# Side-chain swaps in a minibinder against pyridoxamine 5'-phosphate oxidase

This site on pyridoxamine 5'-phosphate oxidase from Nitrososphaerota posed a problem of mixed chemistry. Nonpolar side chains lay among polar and charged ones across helices, strands and loops, so a binder had to cover greasy surface without stranding groups that need water or a hydrogen-bond partner.

Target sequence: MKILDASEPEFGGPMTEEEVRDFLINSNKNIHISTLDEKGEPNIHPTWYYFDDRNEKIYIESGRESRKTQNLRRNNKIYFCIDDDRIPYKGVRGKGTVRISDDVDYNLPTIEKIVVKYLGSVEHPMSHTIISKIRGGDAILLEITPKFYATWDHSKVKR

Starting minibinder, 94 residues: GLSPGDEEQAERLLARIRAFQARHKDALGRLLAEQFFKQLEKLRADPGGLPAFLNFAEVAALYLGNPPDVDPDSPKKRDQDAIVADLREFVRAS

Predicted complex (target, then binder):
């Protein structure tokens, strides 16, 4: 993964690659994703995500006919931000490209990881609801290939 | 069996789930109603299940309260907002 410094000099420093992996795996924050509409104007939407450490991709459940899905069919470029807004602030932002998958058998294991991450179990009633949206074709998977991570970690300020 | 207080509560929840089902006939509304009926069955079998029932309603409202990424004036946005309003009322009234 490519790591860039997005910190303010007085308030912190960048994350290491290991710190970025840890943040992506263990953070229960939303990912905020930006896509471009048909007029080239930005759309932004917060949602849940899963980072797969093995292939370094970020996965998002999305409505098949959602605005971000339609935008990404036209232009597969994406910008994202995941941040912890508790002091000391930290986060990552970056851009990448998206592959859209509507293959239910391919998507289900990753959807299960998303619901376990945020809901604790595939047996939670909301987990069943989300999984049913995938099985019924109302939802699809967005696979983000990040180009870089621009990072900040305010805990790295010397006192 | 349920105590009289627990039975009355289960009947109130049943009436609310039926009203929810009648108001929300789209795919999402049907899936949520199905899960509500299953959670009510669990509550009748184990009266200590009310916190789990309310947790489902609260989590669903939070998840869906990030509105769907659609046109603000679309029927889909209005349908989902109506669902979210009813989910919040489930939690508030309980």
């Amino acid at each position: 993964m490519k790591i860039l410094d997005a910190s303010e000099p007085e308030f912190g420093g960048p994350m290491t690659e290991e710190e970025v992996r840890d943040f992506l795996i263990n953070s229960n924050k939303n990912i905020h994703i930006s896509t471009l509409d048909e007029k080239g104007e930005p759309n932004i939407h917060p949602t849940w995500y899963y980072f797969d450490d093995r292939n370094e991709k970020i996965y998002i459940e999305s409505g098949r006919e959602s605005r971000k899905t339609q935008n990404l069919r036209r232009n597969n470029k994406i910008y994202f931000c995941i941040d912890d807004d508790r002091i000391p602030y930290k986060g990552v932002r970056g851009k990448g490209t998206v592959r859209i998958s509507d293959d239910v058998d391919y998507n289900l294991p990753t959807i299960e990881k998303i619901v376990v991450k945020y809901l604790g179990s595939v047996e939670h009633p909301m987990s069943h609801t989300i999984i049913s949206k995938i099985r019924g074709g109302d939802a699809i998977l967005l696979e983000i290939t990040p180009k870089f991570y621009a990072t900040w970690d305010h805990s790295k300020v010397k006192r | 069996g349920l105590s009289p207080g627990d039975e009355e509560q289960a009947e109130r929840l049943l009436a609310r789930i039926r009203a929810f089902q009648a108001r929300h006939k789209d795919a999402l509304g049907r899936l949520l109603a199905e899960q509500f009926f299953k959670q009510l069955e669990k509550l009748r079998a184990d009266p200590g299940g009310l916190p789990a029932f309310l947790n489902f309603a609260e989590v669903a409202a939070l998840y869906l309260g990030n509105p769907p990424d659609v046109d603000p004036d679309s029927p889909k946005k209005r349908d989902q907002d109506a669902i979210v309003a009813d989910l919040r009322e489930f939690v508030r009234a309980s």

The binder met the target through its second and third helices and a loop. A script chose each swap and applied it to the incumbent, the best design so far. All structures and changes in binding described here were computational predictions, not experimental observations.

## 1. Leu31→Asp

Leu31→Asp, in the binder's second helix, was expected to give a much weaker binder. Leucine had rested against target Ser132 and Lys133, whereas the aspartate candidate could not be placed reliably. This design may have had too little grip elsewhere to spare a nonpolar contact. The starting design remained the incumbent.

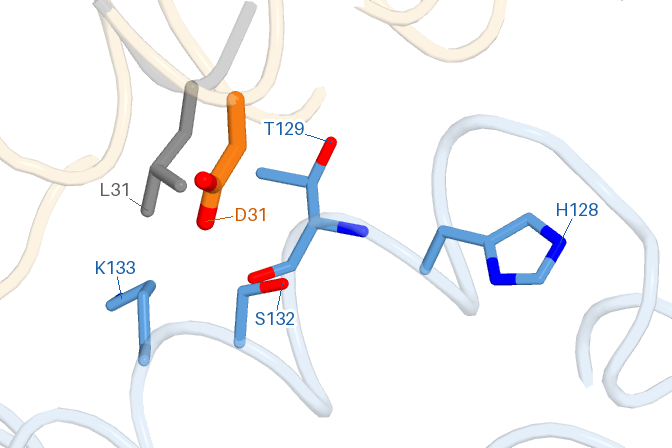
Leu31→Asp laid onto the earlier pose, with the old side chain gray, the new one orange, and target His128, Thr129, Ser132 and Lys133 blue. In every panel, a dashed line is a polar contact in that particular model; a bond that most other predictions lack is treated as absent in the text.

## 2. Tyr63→Met

A much weaker binder was predicted for Tyr63→Met, in the third helix, and the swap was dropped. Tyrosine had touched target Trp48, Met126 and Ile130 while hydrogen-bonding to Glu61. Methionine is hydrophobic but offers neither a ring nor a hydroxyl, which may explain why no dependable complex emerged.

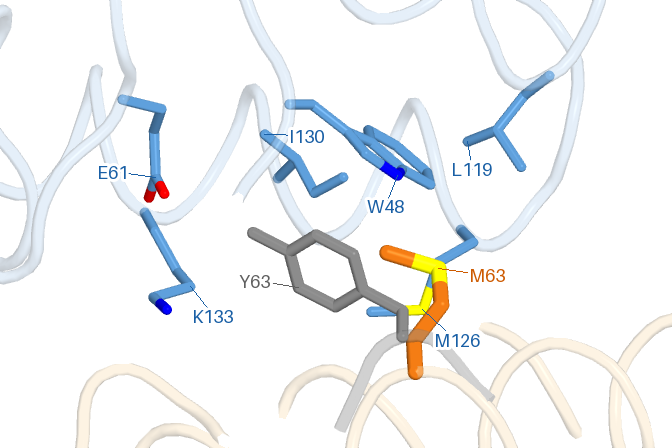
Tyr63→Met among target Trp48, Glu61, Met126 and Ile130.

## 3. Gln35→Met

With Gln35→Met in the second helix, the candidate was expected to bind far more weakly and was set aside. Glutamine had lain against target Pro125 and His128. Methionine has a similar reach without the polar amide, but the binding geometry became too uncertain to show whether that difference mattered.

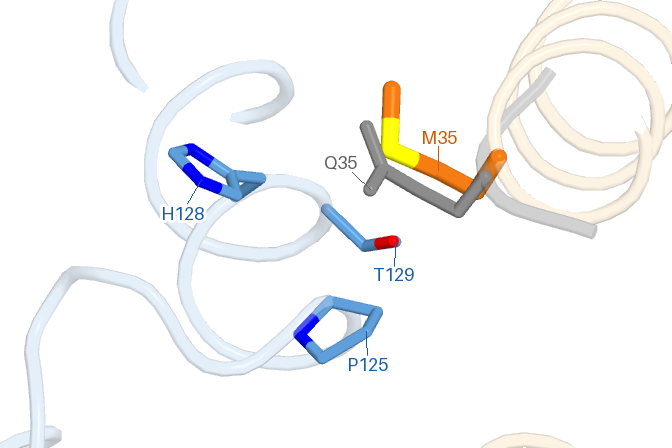
Gln35→Met beside target Pro125, His128 and Thr129.

## 4. Gln35→Phe

Gln35→Phe was predicted to weaken binding greatly, leaving the incumbent unchanged. A rigid aromatic ring may have fitted poorly where the flexible glutamine met target Pro125 and His128, although there was no trustworthy bound structure in which to check.

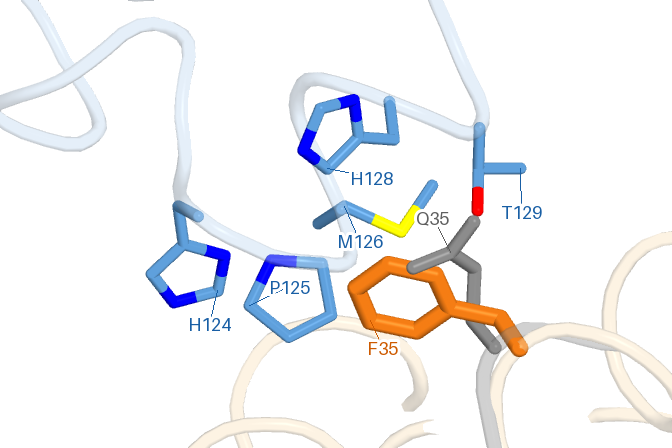
Gln35→Phe overlaid on the earlier pose, near target Pro125, His128 and Thr129.

## 5. Phe56→Tyr

The Phe56→Tyr candidate, altered in the third helix, was expected to be a weaker binder and was not kept. Tyrosine preserved the ring's contacts with target Pro125 and Met126 and added a hydrogen bond to Thr129. However, binder Leu32 lost touch with target Thr129, and binder Gln35 with target His128. Making room for the hydroxyl apparently cost more in neighboring packing than the new bond returned.

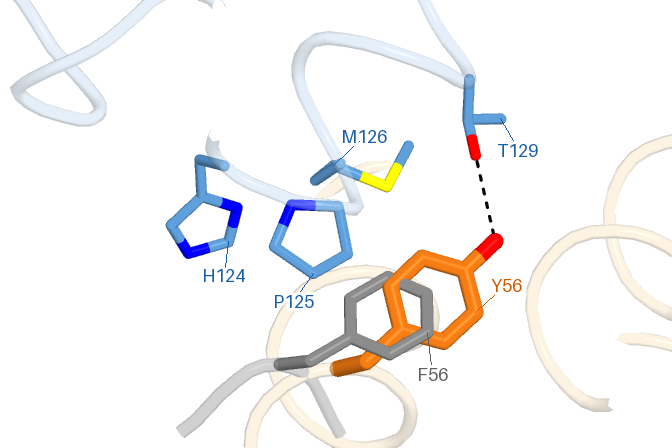
Phe56→Tyr with target His124, Pro125, Met126 and Thr129.

## 6. Pro67→Phe

Pro67→Phe, in the binder's loop, was expected to make a much stronger binder, and this candidate became the incumbent. Proline had only grazed target His45. Phenylalanine reached target Asn30 and the strand residues Pro46, Thr47 and Trp48, so its broad ring probably supplied an anchor on surface that proline had left uncovered.

Other loop contacts shifted too. Binder Asp71 came against target Arg67, while binder Asp69 gained a hydrogen bond to the backbone of target Gly63. Asp69 also gave up its packing against target His45 and Lys68 and approached the like-charged Glu61, possible costs that the gains seemed to outweigh.

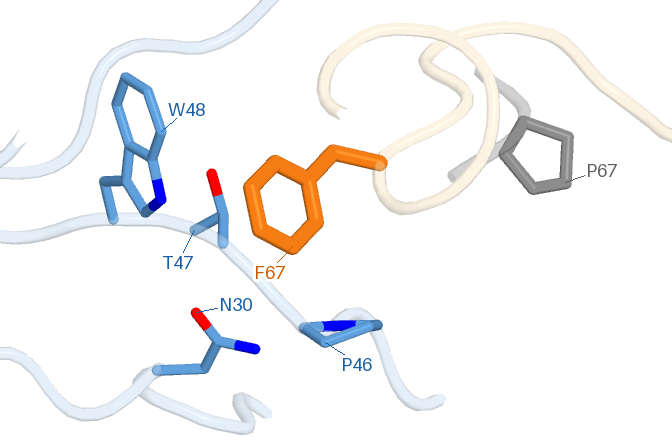
Pro67→Phe, with the old binder laid onto the new pose, beside target Asn30, Pro46, Thr47 and Trp48.

## 7. Val59→Pro

Compared with the new incumbent, Val59→Pro was predicted to be a far weaker binder and was discarded. Valine had contacted target His124 and Met126 from the third helix, and the candidate found no convincing placement. Proline lacks the backbone NH used in helical hydrogen bonds, so it plausibly distorted the helix that also carried binder Phe56 and Tyr63.

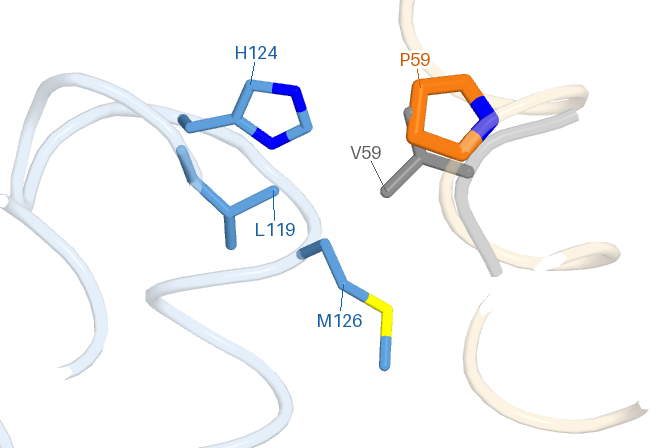
Val59→Pro near target Leu119, His124 and Met126.

## 8. Gln35→Leu

Expected binding fell sharply with Gln35→Leu, and the incumbent stood. Glutamine's contacts with target Pro125 and His128 gave way to an unresolved binding mode. Leucine generally suits helices, so its branched shape or lack of polarity seemed a likelier cause than damage to the helix.

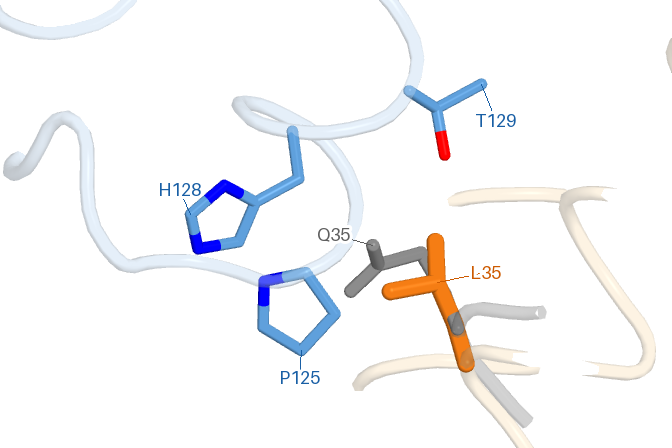
Gln35→Leu alongside target Pro125, His128 and Thr129.

## 9. Gln35→Ile

Gln35→Ile yielded a candidate expected to be a much weaker binder, so glutamine stayed. Isoleucine kept the contact with target Pro125 but lost His128, while binder Leu31 picked up target Thr129. The shorter, β-branched side chain apparently could not span the two residues that glutamine had bridged.

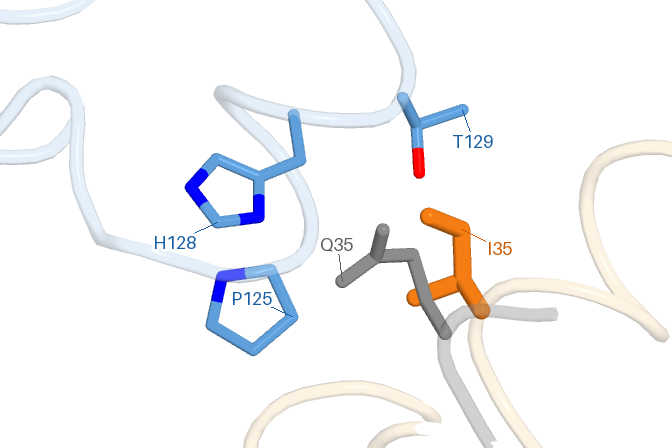
Gln35→Ile shown with target Pro125, His128 and Thr129.

## 10. Phe56→Glu

The prediction for Phe56→Glu was a far weaker binder, and the swap was rejected. Phenylalanine had covered target Pro125 and Met126, both nonpolar. A carboxylate there would probably have shed water with little compensation, consistent with the lack of any reliable bound arrangement.

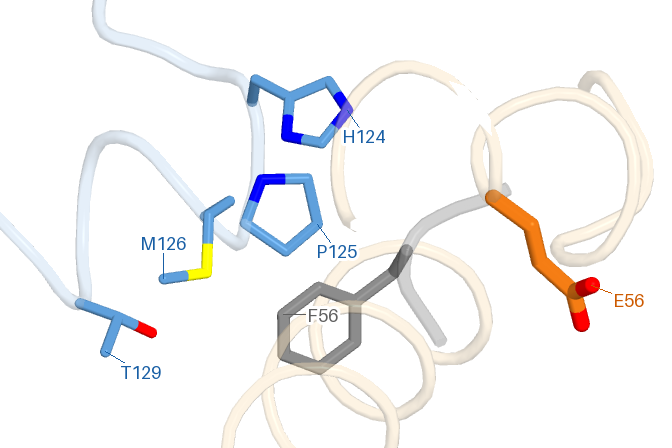
Phe56→Glu superimposed on the earlier pose, with target His124, Pro125, Met126 and Thr129.

## 11. Phe56→Trp

Phe56→Trp was expected to bind much more weakly than the incumbent and went no further. Although tryptophan is aromatic, the candidate could not be positioned with confidence. Together with the tyrosine result, this suggested that the space by target Pro125 and Met126 suited a plain phenyl ring and little more.

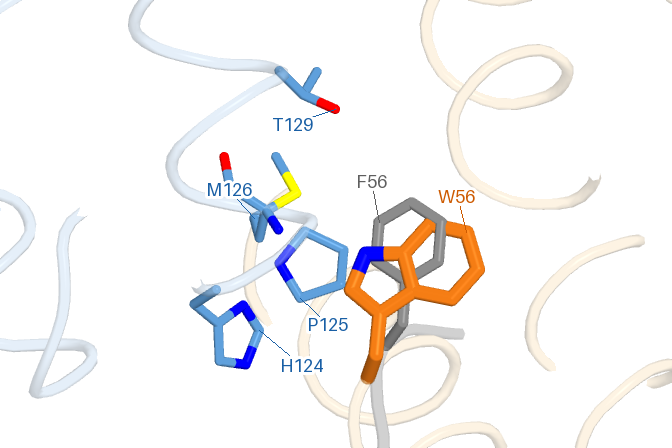
Phe56→Trp next to target His124, Pro125, Met126 and Thr129.

## 12. Gln35→Met

Gln35→Met, now made on the incumbent carrying Phe67, was expected to give a weaker binder and was again dropped. This time the complex could be modelled: methionine held target His128 but lost Pro125, and binder Leu31 gained target Thr129. Isoleucine and methionine had thus each kept a different part of glutamine's footprint, suggesting that reaching both target residues mattered.

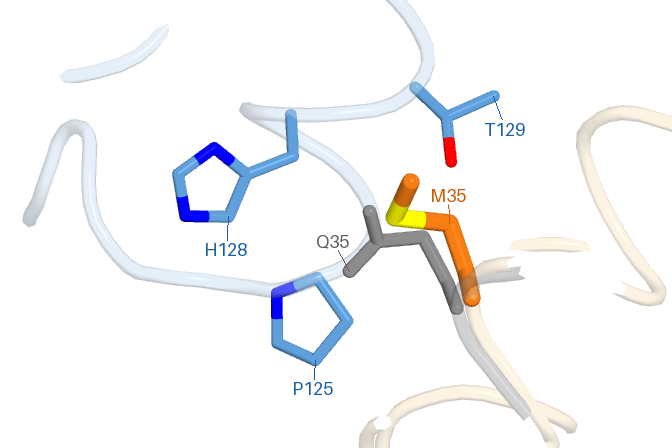
Gln35→Met with target Pro125, His128 and Thr129 nearby.

## 13. Leu31→Asp

Repeated on the incumbent carrying Phe67, Leu31→Asp was expected to produce a stronger binder and was carried forward. Leucine had contacted target Ser132 and Lys133, whereas aspartate lay against Thr129 and Ser132, whose hydroxyls make reasonable neighbors for a carboxylate.

The second helix also made new contacts: binder Ala27 with target Asp138, binder Leu28 with target Lys133, and binder Gln35 with target Thr129 in place of Pro125. Glutamine therefore did not need Pro125 specifically. In the loop, binder Asp69 moved away from the like charge of target Glu61 and lost its hydrogen bond to target Gly63.

The same swap had been strongly disfavored in the starting design, which differed only at binder position 67. Phe67 plausibly held the complex together well enough for the helix to settle differently around the smaller side chain.

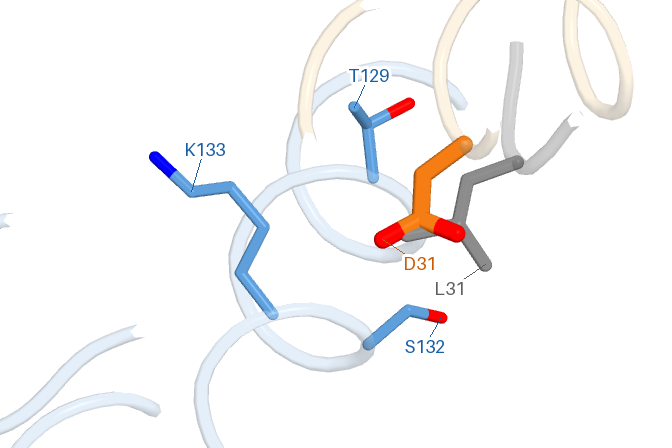
Leu31→Asp beside target Thr129, Ser132 and Lys133.

## 14. Phe67→Leu

A far weaker binder was expected from Phe67→Leu, so the incumbent kept its phenylalanine. The ring had covered target Asn30, Pro46, Thr47 and Trp48, and with leucine no credible docking remained. Hydrophobicity alone seemed insufficient, as neither leucine nor the original proline offered a broad, flat face to this patch.

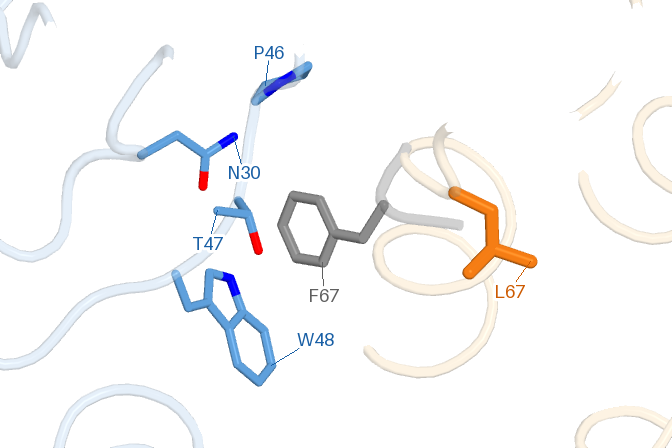
Phe67→Leu by target Asn30, Pro46, Thr47 and Trp48.

## 15. Arg30→Lys

Arg30→Lys, in the second helix, was predicted to make a weaker binder and was not adopted. Arginine had formed a salt bridge with target Asp138, but lysine made no lasting contact despite its matching charge. Binder Asp31 gained a hydrogen bond to target Ser132, and binder Asp71 a salt bridge with target Arg67. These apparently did not make up for losing arginine's longer reach and forked guanidinium group.

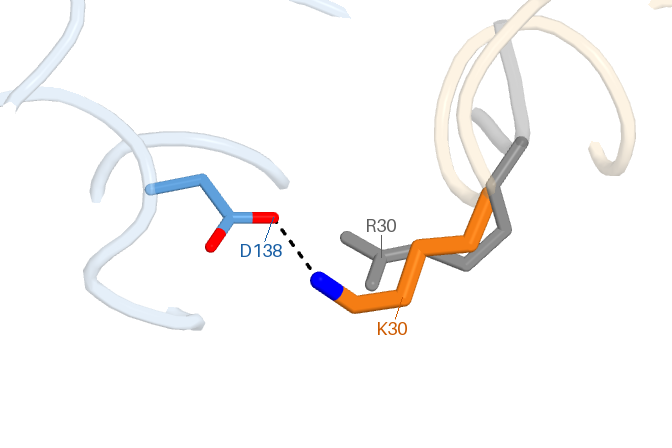
Arg30→Lys and target Asp138.

## The final design

The best design carried Leu31→Asp/Pro67→Phe. It was expected to be a much stronger binder than the start, and its interface was modelled with confidence.

Final sequence: GLSPGDEEQAERLLARIRAFQARHKDALGRDLAEQFFKQLEKLRADPGGLPAFLNFAEVAALYLGNFPDVDPDSPKKRDQDAIVADLREFVRAS

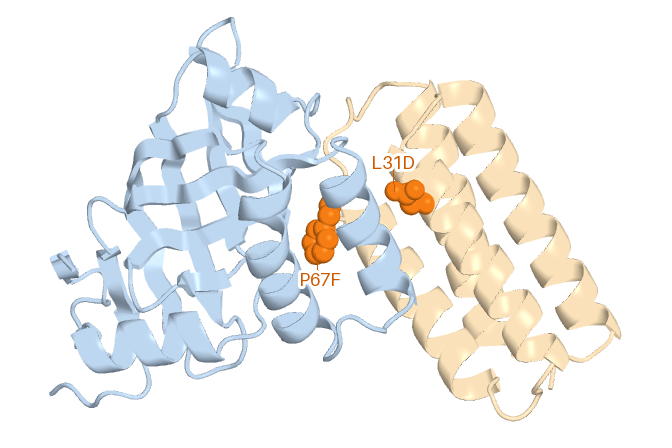
The final complex, with the target pale blue, the binder pale orange, and the changed side chains, Asp31 and Phe67, as orange spheres.

## What this target wanted from a binder

The predictions favored three aromatic anchors on the binder: Phe67 over target Asn30 and Pro46 to Trp48, Phe56 over target Pro125 and Met126, and Tyr63, which combined nonpolar packing with a hydrogen bond to target Glu61. Supporting them were a compact nonpolar Val59, a flexible polar Gln35, and Arg30 paired with target Asp138. Aspartate at binder position 31 was favored only with Phe67 present. Binder Asn55 and Asp69 supplied further hydrogen bonds, but neither was varied.

The predictions disfavored aliphatic replacements for the rings at binder positions 63 and 67, a larger or charged residue at 56, proline at 59, hydrophobic residues at 35, and lysine at 30. Keeping a side chain's general class was not enough at these positions, where shape and reach appeared to matter as well.